Student: The site centres on an alanine whose backbone is a hub for hydrogen bonds from the binder, a nanobody. The target is an excisionase family DNA binding domain-containing protein.

Target sequence: MDRLQEIMMAAENVTFSKNQSSALVGGRRRLERLAAEKKIAFIKTTDKKNGRWECKGSDVLRYAIPQNYTRA

Starting nanobody: QVQLQESGGGLVQPGGSLRLSCAASGFTSNTLIDSWVRQAPGEGREWVSSILTFDGSTYYADSVKGRFTIARDNVKNTLYLLMDSLKSDDTAVYYCARVTRVLDGTSVSWGQGTQVTVSS

The predicted pose of the binder on its target:
């Protein structure tokens, strides 16, 4: 089972807010770019131009930033 | 490498309660989300619940909302699923999953499963 299929199975109907998604993918600009490229599916929960987002959790988790670590 | 081990399954009557545990060994600081997923006989795996690590937000499938509660004890590095008002439709093997952020992307670890049987 590949990584995408495992993430989808583990987080099938999870949605993240714009703030949660931004934190996970490394910032608002990266989130908006990924959404514009249709890599992260989302819906707006208001009809305002700057409305709240609900992002598909499996998409967000797929593009989460790898955790850096420091070697001794 | 994270190793996950479920426990707490068993046979229970309809309307009964169980608490499932998922003990994690290994490093936990890079965990993005923990989940419970179940598989009934002859069916595919069904997502049940998740808890987001950094803010504790919880998520539930409609079929279990209001009856099940996901929780995590960070001191014991243990994930729980508290199941109340159990129905026969809840009979399944329950798996825990941990989604982690590692150097080369996102990884998922799975437990071996624990059987829950709801029988009148």
């Amino acid at each position: 089972m590949d990584r995408l299929q495992e993430i989808m199975m583990a987080a099938e109907n999870v949605t993240f807010s714009k703030n949660q998604s931004s934190a996970l993918v490394g910032g608002r600009r990266r989130l908006e770019r990924l959404a514009a490229e249709k890599k992260i599916a989302f819906i707006k929960t208001t009809d305002k131009k700057n409305g709240r987002w609900e992002c598909k959790g499996s998409d967000v988790l797929r593009y989460a930033i790898p955790q850096n670590y420091t070697r001794a | 490498q994270v190793q996950l081990q479920e426990s707490g399954g068993g046979l229970v009557q309809p309307g009964g309660s169980l608490r499932l545990s998922c003990a994690a060994s290994g490093f936990t600081s890079n965990t993005l989300i923990d989940s419970w997923v179940r598989q009934a006989p002859g069916e595919g795996r069904e997502w049940v619940s998740s808890i987001l690590t950094f803010d504790g937000s919880t998520y539930y499938a409609d079929s279990v909302k209001g009856r099940f509660t996901i929780a995590r004890d960070n001191v014991k590095n243990t994930l729980y699923l508290l199941m109340d008002s159990l129905k026969s439709d809840d009979t399944a093997v329950y798996y825990c999953a941990r989604v982690t952020r590692v150097l080369d992307g996102t990884s998922v670890s799975w437990g071996q499963g624990t059987q829950v049987t709801v029988s009148s």

Tutor: That is target A10, held by binder S35, W47 and S50. Numbering is sequential along each chain, with no antibody scheme. All structures and binding effects here are computed predictions, not laboratory measurements. Each candidate alters the baseline, the best binder so far.

Student: What happens to binding with S to Y at position 35 and F to R at 54?

Tutor: It is predicted to get far weaker. Binder S35 bonds to the target's A10 backbone, and F54 rests against target Q20, A23 and L24. The candidate has no reliable pose, so crowding by tyrosine is only a guess.

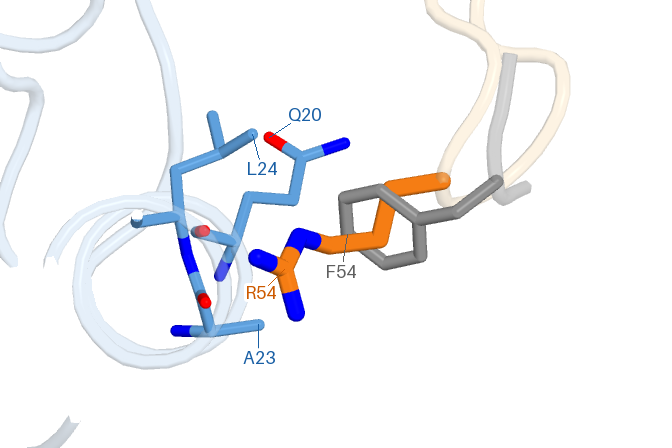
F to R at position 54, overlaid on the baseline pose, with the old side chain gray, the new orange, and target Q20, A23 and L24 blue. The close-ups each come from a single predicted structure, whose polar contacts are dashed; the text counts only contacts that most of the models share.

Student: Would V to E at position 108 tighten or loosen the grip?

Tutor: Loosen it greatly, the prediction says. This CDR3 valine lies against target E6 and I7. No dependable pose emerges, but glutamate would plausibly repel E6 and suit the nonpolar I7 poorly.

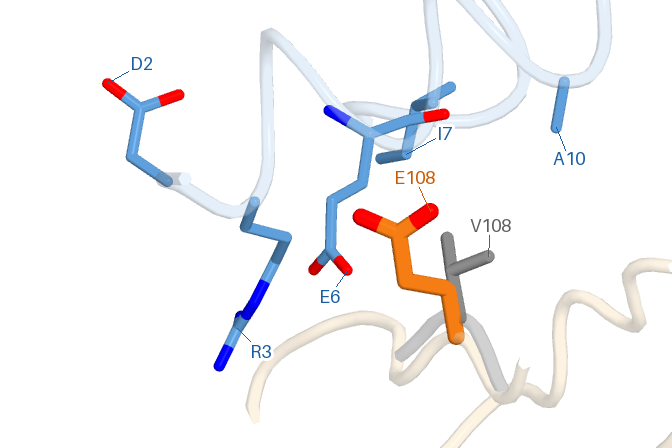
V to E at position 108, overlaid on the baseline pose near target R3, E6 and I7.

Student: Is T to V at position 53 an improvement?

Tutor: Yes, a predicted improvement, and it becomes the baseline. Neither residue steadily touches the target, but neighbouring binder L52 gains contact with target L24, so the benefit may be indirect.

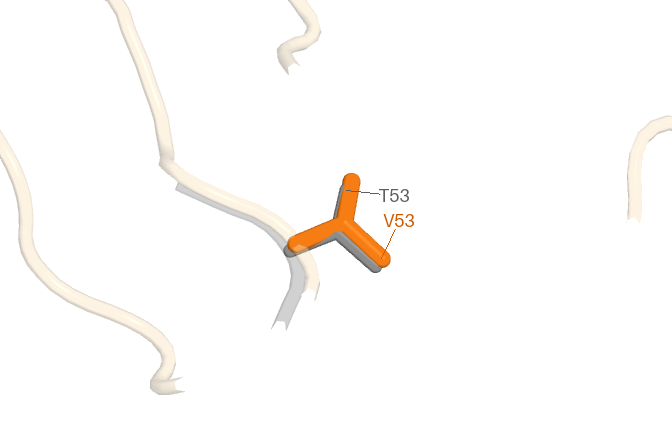
T to V at position 53, with no target residue near enough to draw.

Student: What if we go with L to W at position 52 and Y to L at 59?

Tutor: Predicted binding falls sharply. Binder L52 covers target F16, Q20 and L24, while Y59 covers target V14 and F16 and bonds to Q20 and the T15 backbone. The candidate cannot be placed confidently, though leucine clearly lacks tyrosine's bonding hydroxyl.

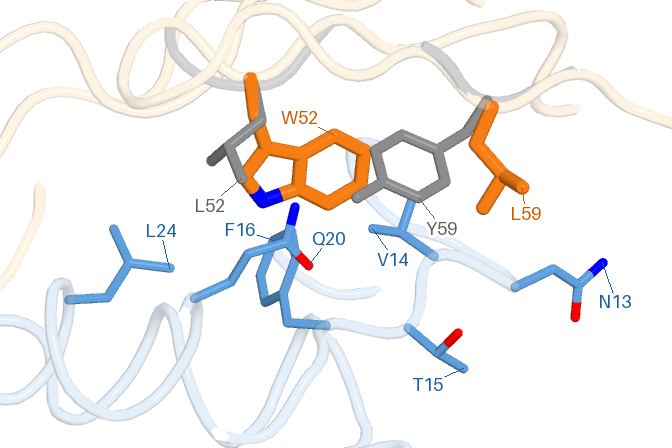
L to W at position 52 and Y to L at 59, overlaid on the baseline pose near target V14, F16 and Q20.

Student: Would Y to I at position 59 with R to F at 101 tighten or loosen the hold?

Tutor: Loosen it considerably, as modelled. Binder F101 keeps arginine's contacts with target A64, I65 and P66 and adds L24. However, I59 retains only target V14, and the lost ring and hydrogen bonds may outweigh that gain.

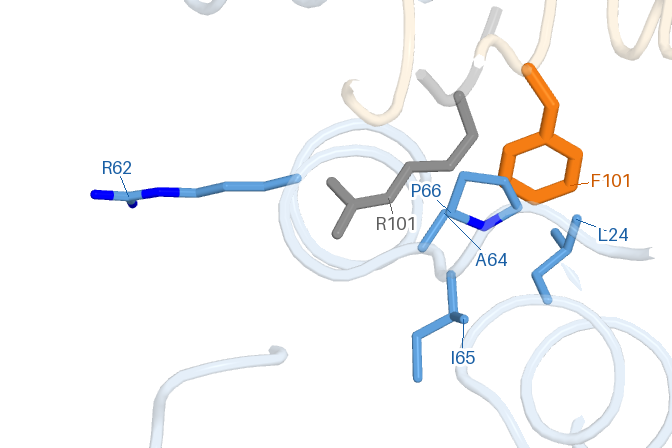
R to F at position 101, beside target L24, A64, I65 and P66.

Student: Does F to V at position 54 with T to Y at 106 improve binding?

Tutor: No, a large regression is predicted. Binder V54 keeps target Q20 but loses A23 and L24. Y106 bonds to the target backbone at R3 and L4 but gives up threonine's bond to the L61 backbone. Either loss could matter.

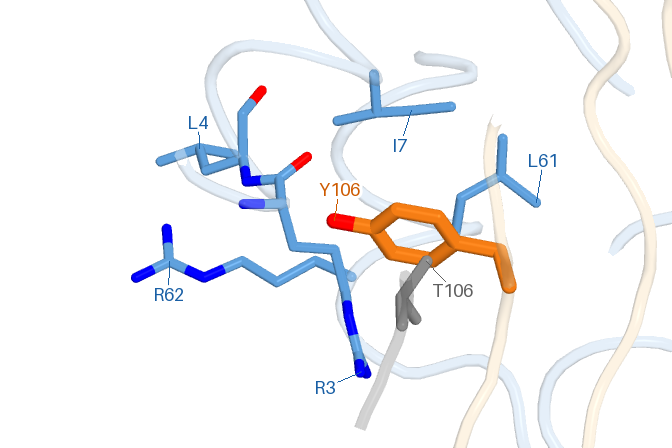
T to Y at position 106, beside target R3, L4, I7 and L61.

Student: What happens with S to D at position 50 and Y to N at 59?

Tutor: Binding is expected to be much weaker. Binder S50 bonds to the target's A10 backbone, and Y59 lies over target V14 and F16. Without a trustworthy pose, I can only suspect that burying a charge and removing a ring are costly.

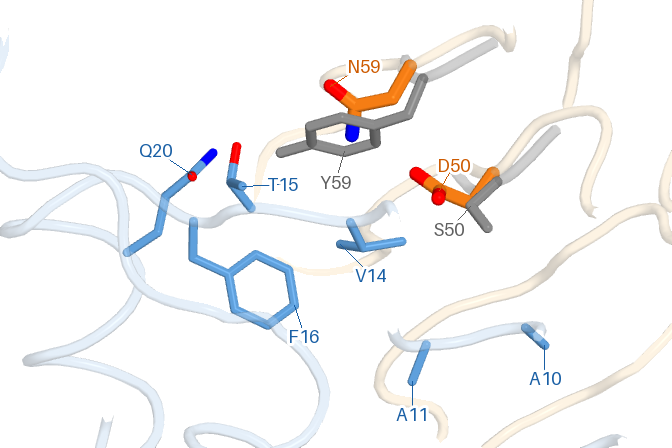
S to D at position 50 and Y to N at 59, near target A10, V14 and F16.

Student: Would S to L at position 35 and R to G at 101 tighten or loosen things?

Tutor: Loosen them severely, by prediction. Leucine cannot make serine's hydrogen bond to target A10, and glycine has no side chain to lay along target A64 to P66. The pose is uncertain, so these explanations are inferences.

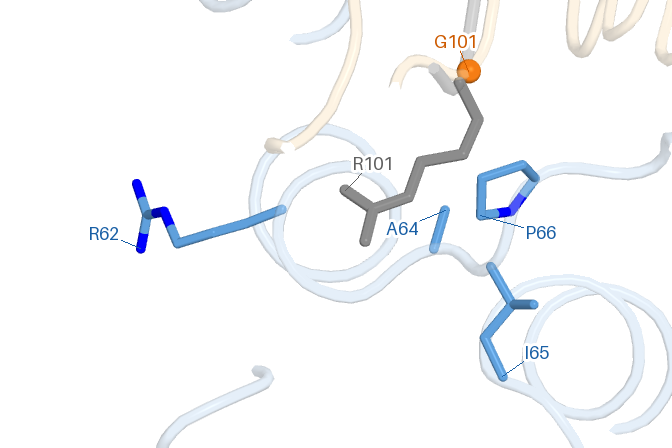
R to G at position 101, near target A64, I65 and P66.

Student: Is L to F at position 32 with F to L at 54 an improvement?

Tutor: Yes, computed binding improves, and both enter the baseline. Binder F32 keeps target L61 and A64 and extends to I65 and Q67. L54 holds target Q20 and A23 but releases L24. The ring's wider reach may be responsible, though neither change appears alone.

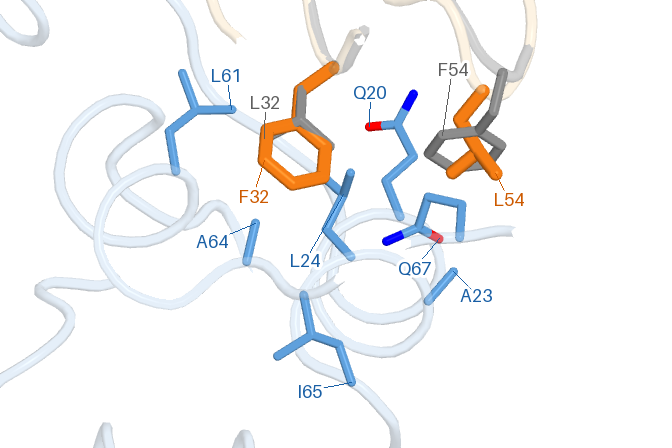
L to F at position 32 and F to L at 54, with target Q20, A23, L61, I65 and Q67.

Student: What does V to D at position 102 do to binding?

Tutor: Nothing really; the prediction is roughly unchanged, so valine stays. It only grazes target R3, whereas aspartate forms a salt bridge there. Binder I33 loses target L61, however, and an exposed salt bridge often adds little.

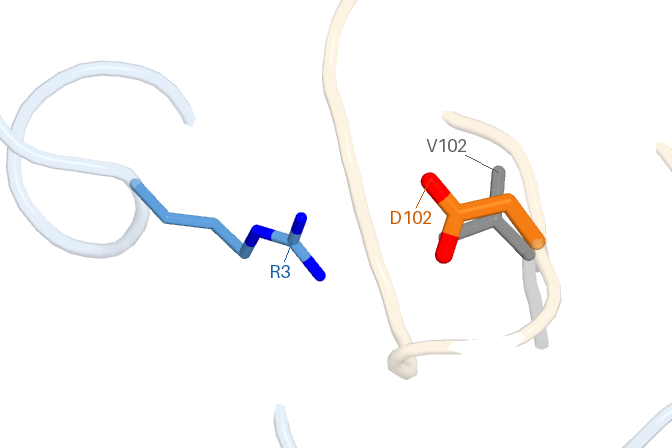
V to D at position 102, beside target R3.

Student: Would L to V at position 54 and T to L at 106 tighten or loosen the grip?

Tutor: The modelled grip is far looser. Binder L54 touches target Q20 and A23, and T106 bonds to the target's L61 backbone. No convincing pose results, but valine has less reach and leucine has no hydroxyl.

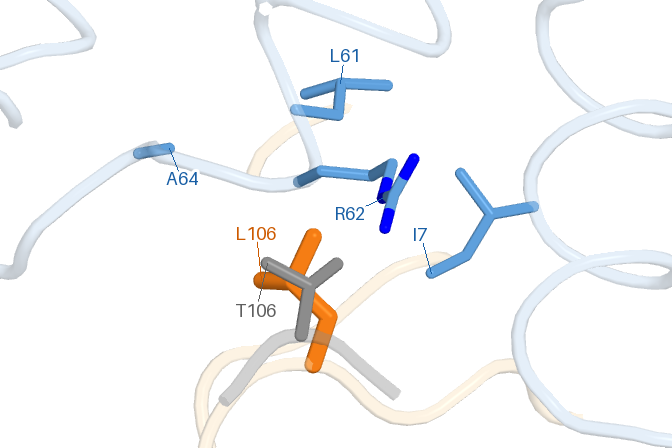
T to L at position 106, near target I7 and L61.

Student: Does D to S at position 55 with T to F at 106 make a better binder?

Tutor: No, a much poorer one is predicted. Binder S55 only brushes target Q20, where aspartate makes a hydrogen bond. F106 still touches target I7 and L61 but loses the bonds to R3 and L61. The pose shifts, and binder F32 leaves target A64, I65 and Q67.

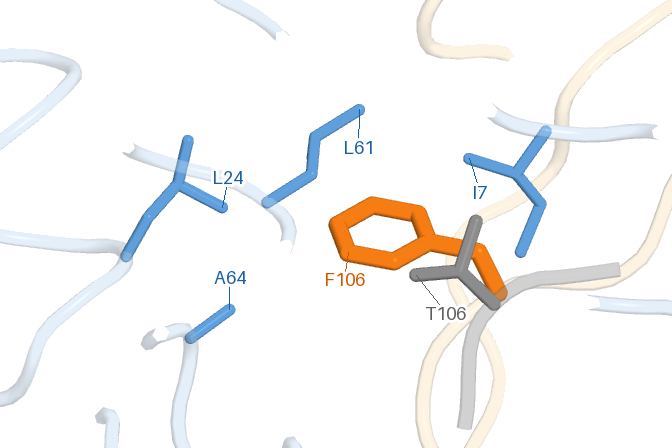
T to F at position 106, with the old binder overlaid on the new pose near target I7 and L61.

Student: What happens with I to L at position 33 and T to S at 100?

Tutor: Predicted binding improves, and both are carried forward. Binder L33 trades target V14 and F16 for A11, keeping L61, while position 100 has no steady contact either way. Binder T31 gains a backbone bond to target Y69, and V99 meets target L61, suggesting that the loops settle better.

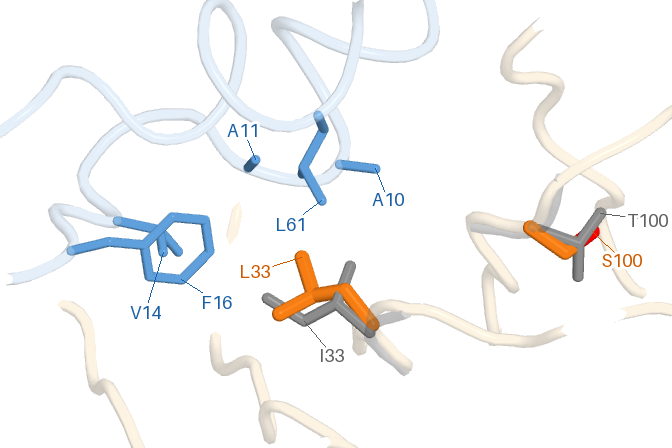
I to L at position 33 and T to S at 100, with target A11, V14, F16 and L61.

Student: Would F to I at position 32 and T to V at 106 tighten or loosen the hold?

Tutor: Loosen it, as computed. Binder I32 keeps target L61 but loses A64, I65 and Q67. V106 resembles threonine in shape and still touches target I7 and L61, but lacks the bond to L61's backbone. Both losses may contribute.

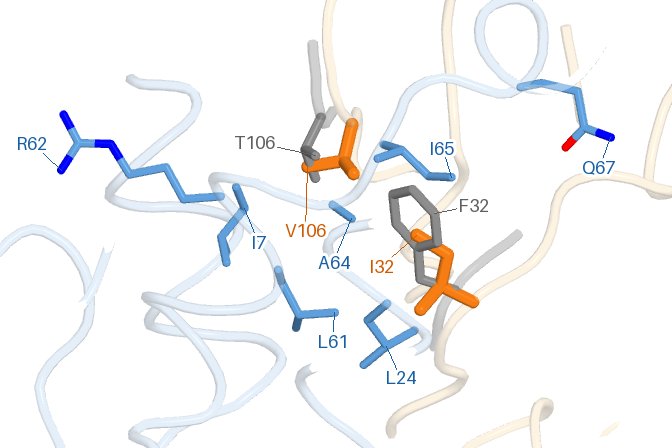
F to I at position 32 and T to V at 106, with target I7, L61, A64 and Q67.

Student: Is S to N at position 35 with V to S at 53 an improvement?

Tutor: No, a large predicted regression. Binder N35 touches target A10 without bonding to it, and binder S50 loses its bond there too, perhaps through crowding. S53 also drops the contact with target Y69 that valine makes in this baseline.

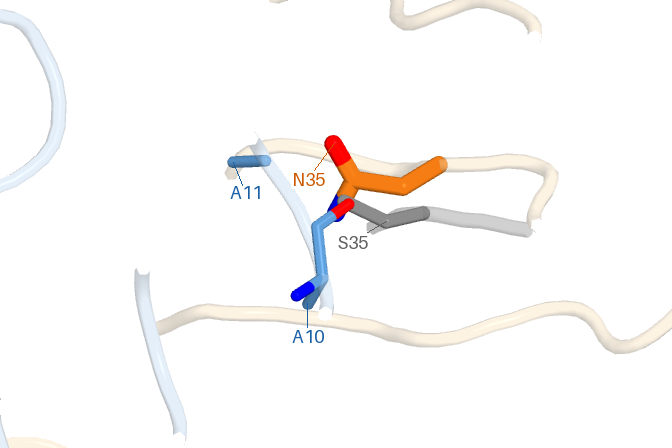
S to N at position 35, beside target A10 and A11.

Student: What happens with T to W at position 31 and V to R at 108?

Tutor: Expected binding gets far weaker. Binder W31 loses the backbone bond to target Y69, and R108 loses target E6 and I7. Binder S35 also parts from target A10, so the bulkier residues may unseat the interface.

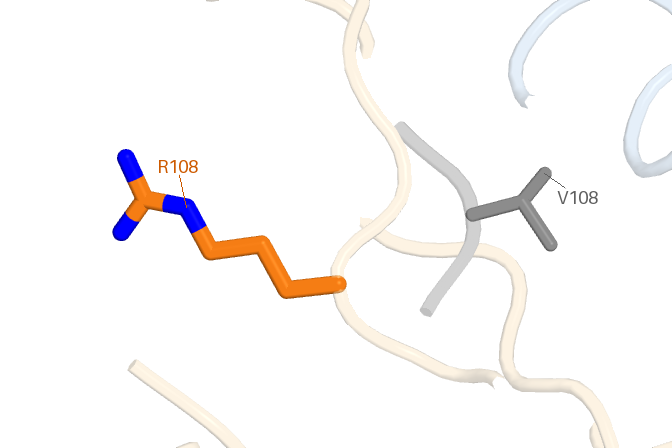
V to R at position 108, with the old binder overlaid on the new pose and no target residue near enough to draw.

Student: Which design comes out best overall?

Tutor: The one combining L to F at position 32, I to L at 33, T to V at 53, F to L at 54 and T to S at 100. It is predicted to bind far better than the start, with a confidently modelled interface.

Its sequence: QVQLQESGGGLVQPGGSLRLSCAASGFTSNTFLDSWVRQAPGEGREWVSSILVLDGSTYYADSVKGRFTIARDNVKNTLYLLMDSLKSDDTAVYYCARVSRVLDGTSVSWGQGTQVTVSS

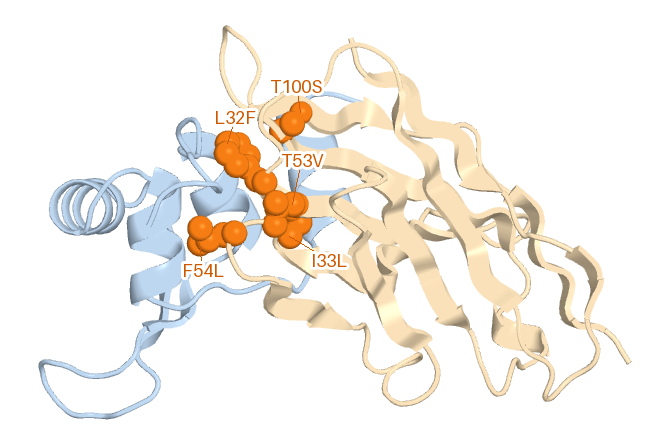
The final complex, with the target pale blue, the binder pale orange, and side chains differing from the start as orange spheres.

Student: So what does this target want from a binder?

Tutor: The predictions favor small hydrogen-bonding serines at binder positions 35 and 50, joining W47 at the target's A10 backbone. They favor tyrosine at 59 over target V14 to F16, threonine at 106 for the target's L61 backbone, and aspartate at 55 for target Q20.

Around these they favor nonpolar packing: phenylalanine at 32 along target L61 to Q67, leucines at 33, 52 and 54, and valines at 53 and 108. They disfavor charge at 108, larger residues at 35, losing the ring at 59, and replacing threonine at 106. Most changes come in pairs, so the clearest single-position preferences are valine over threonine at 53 and valine over glutamate at 108.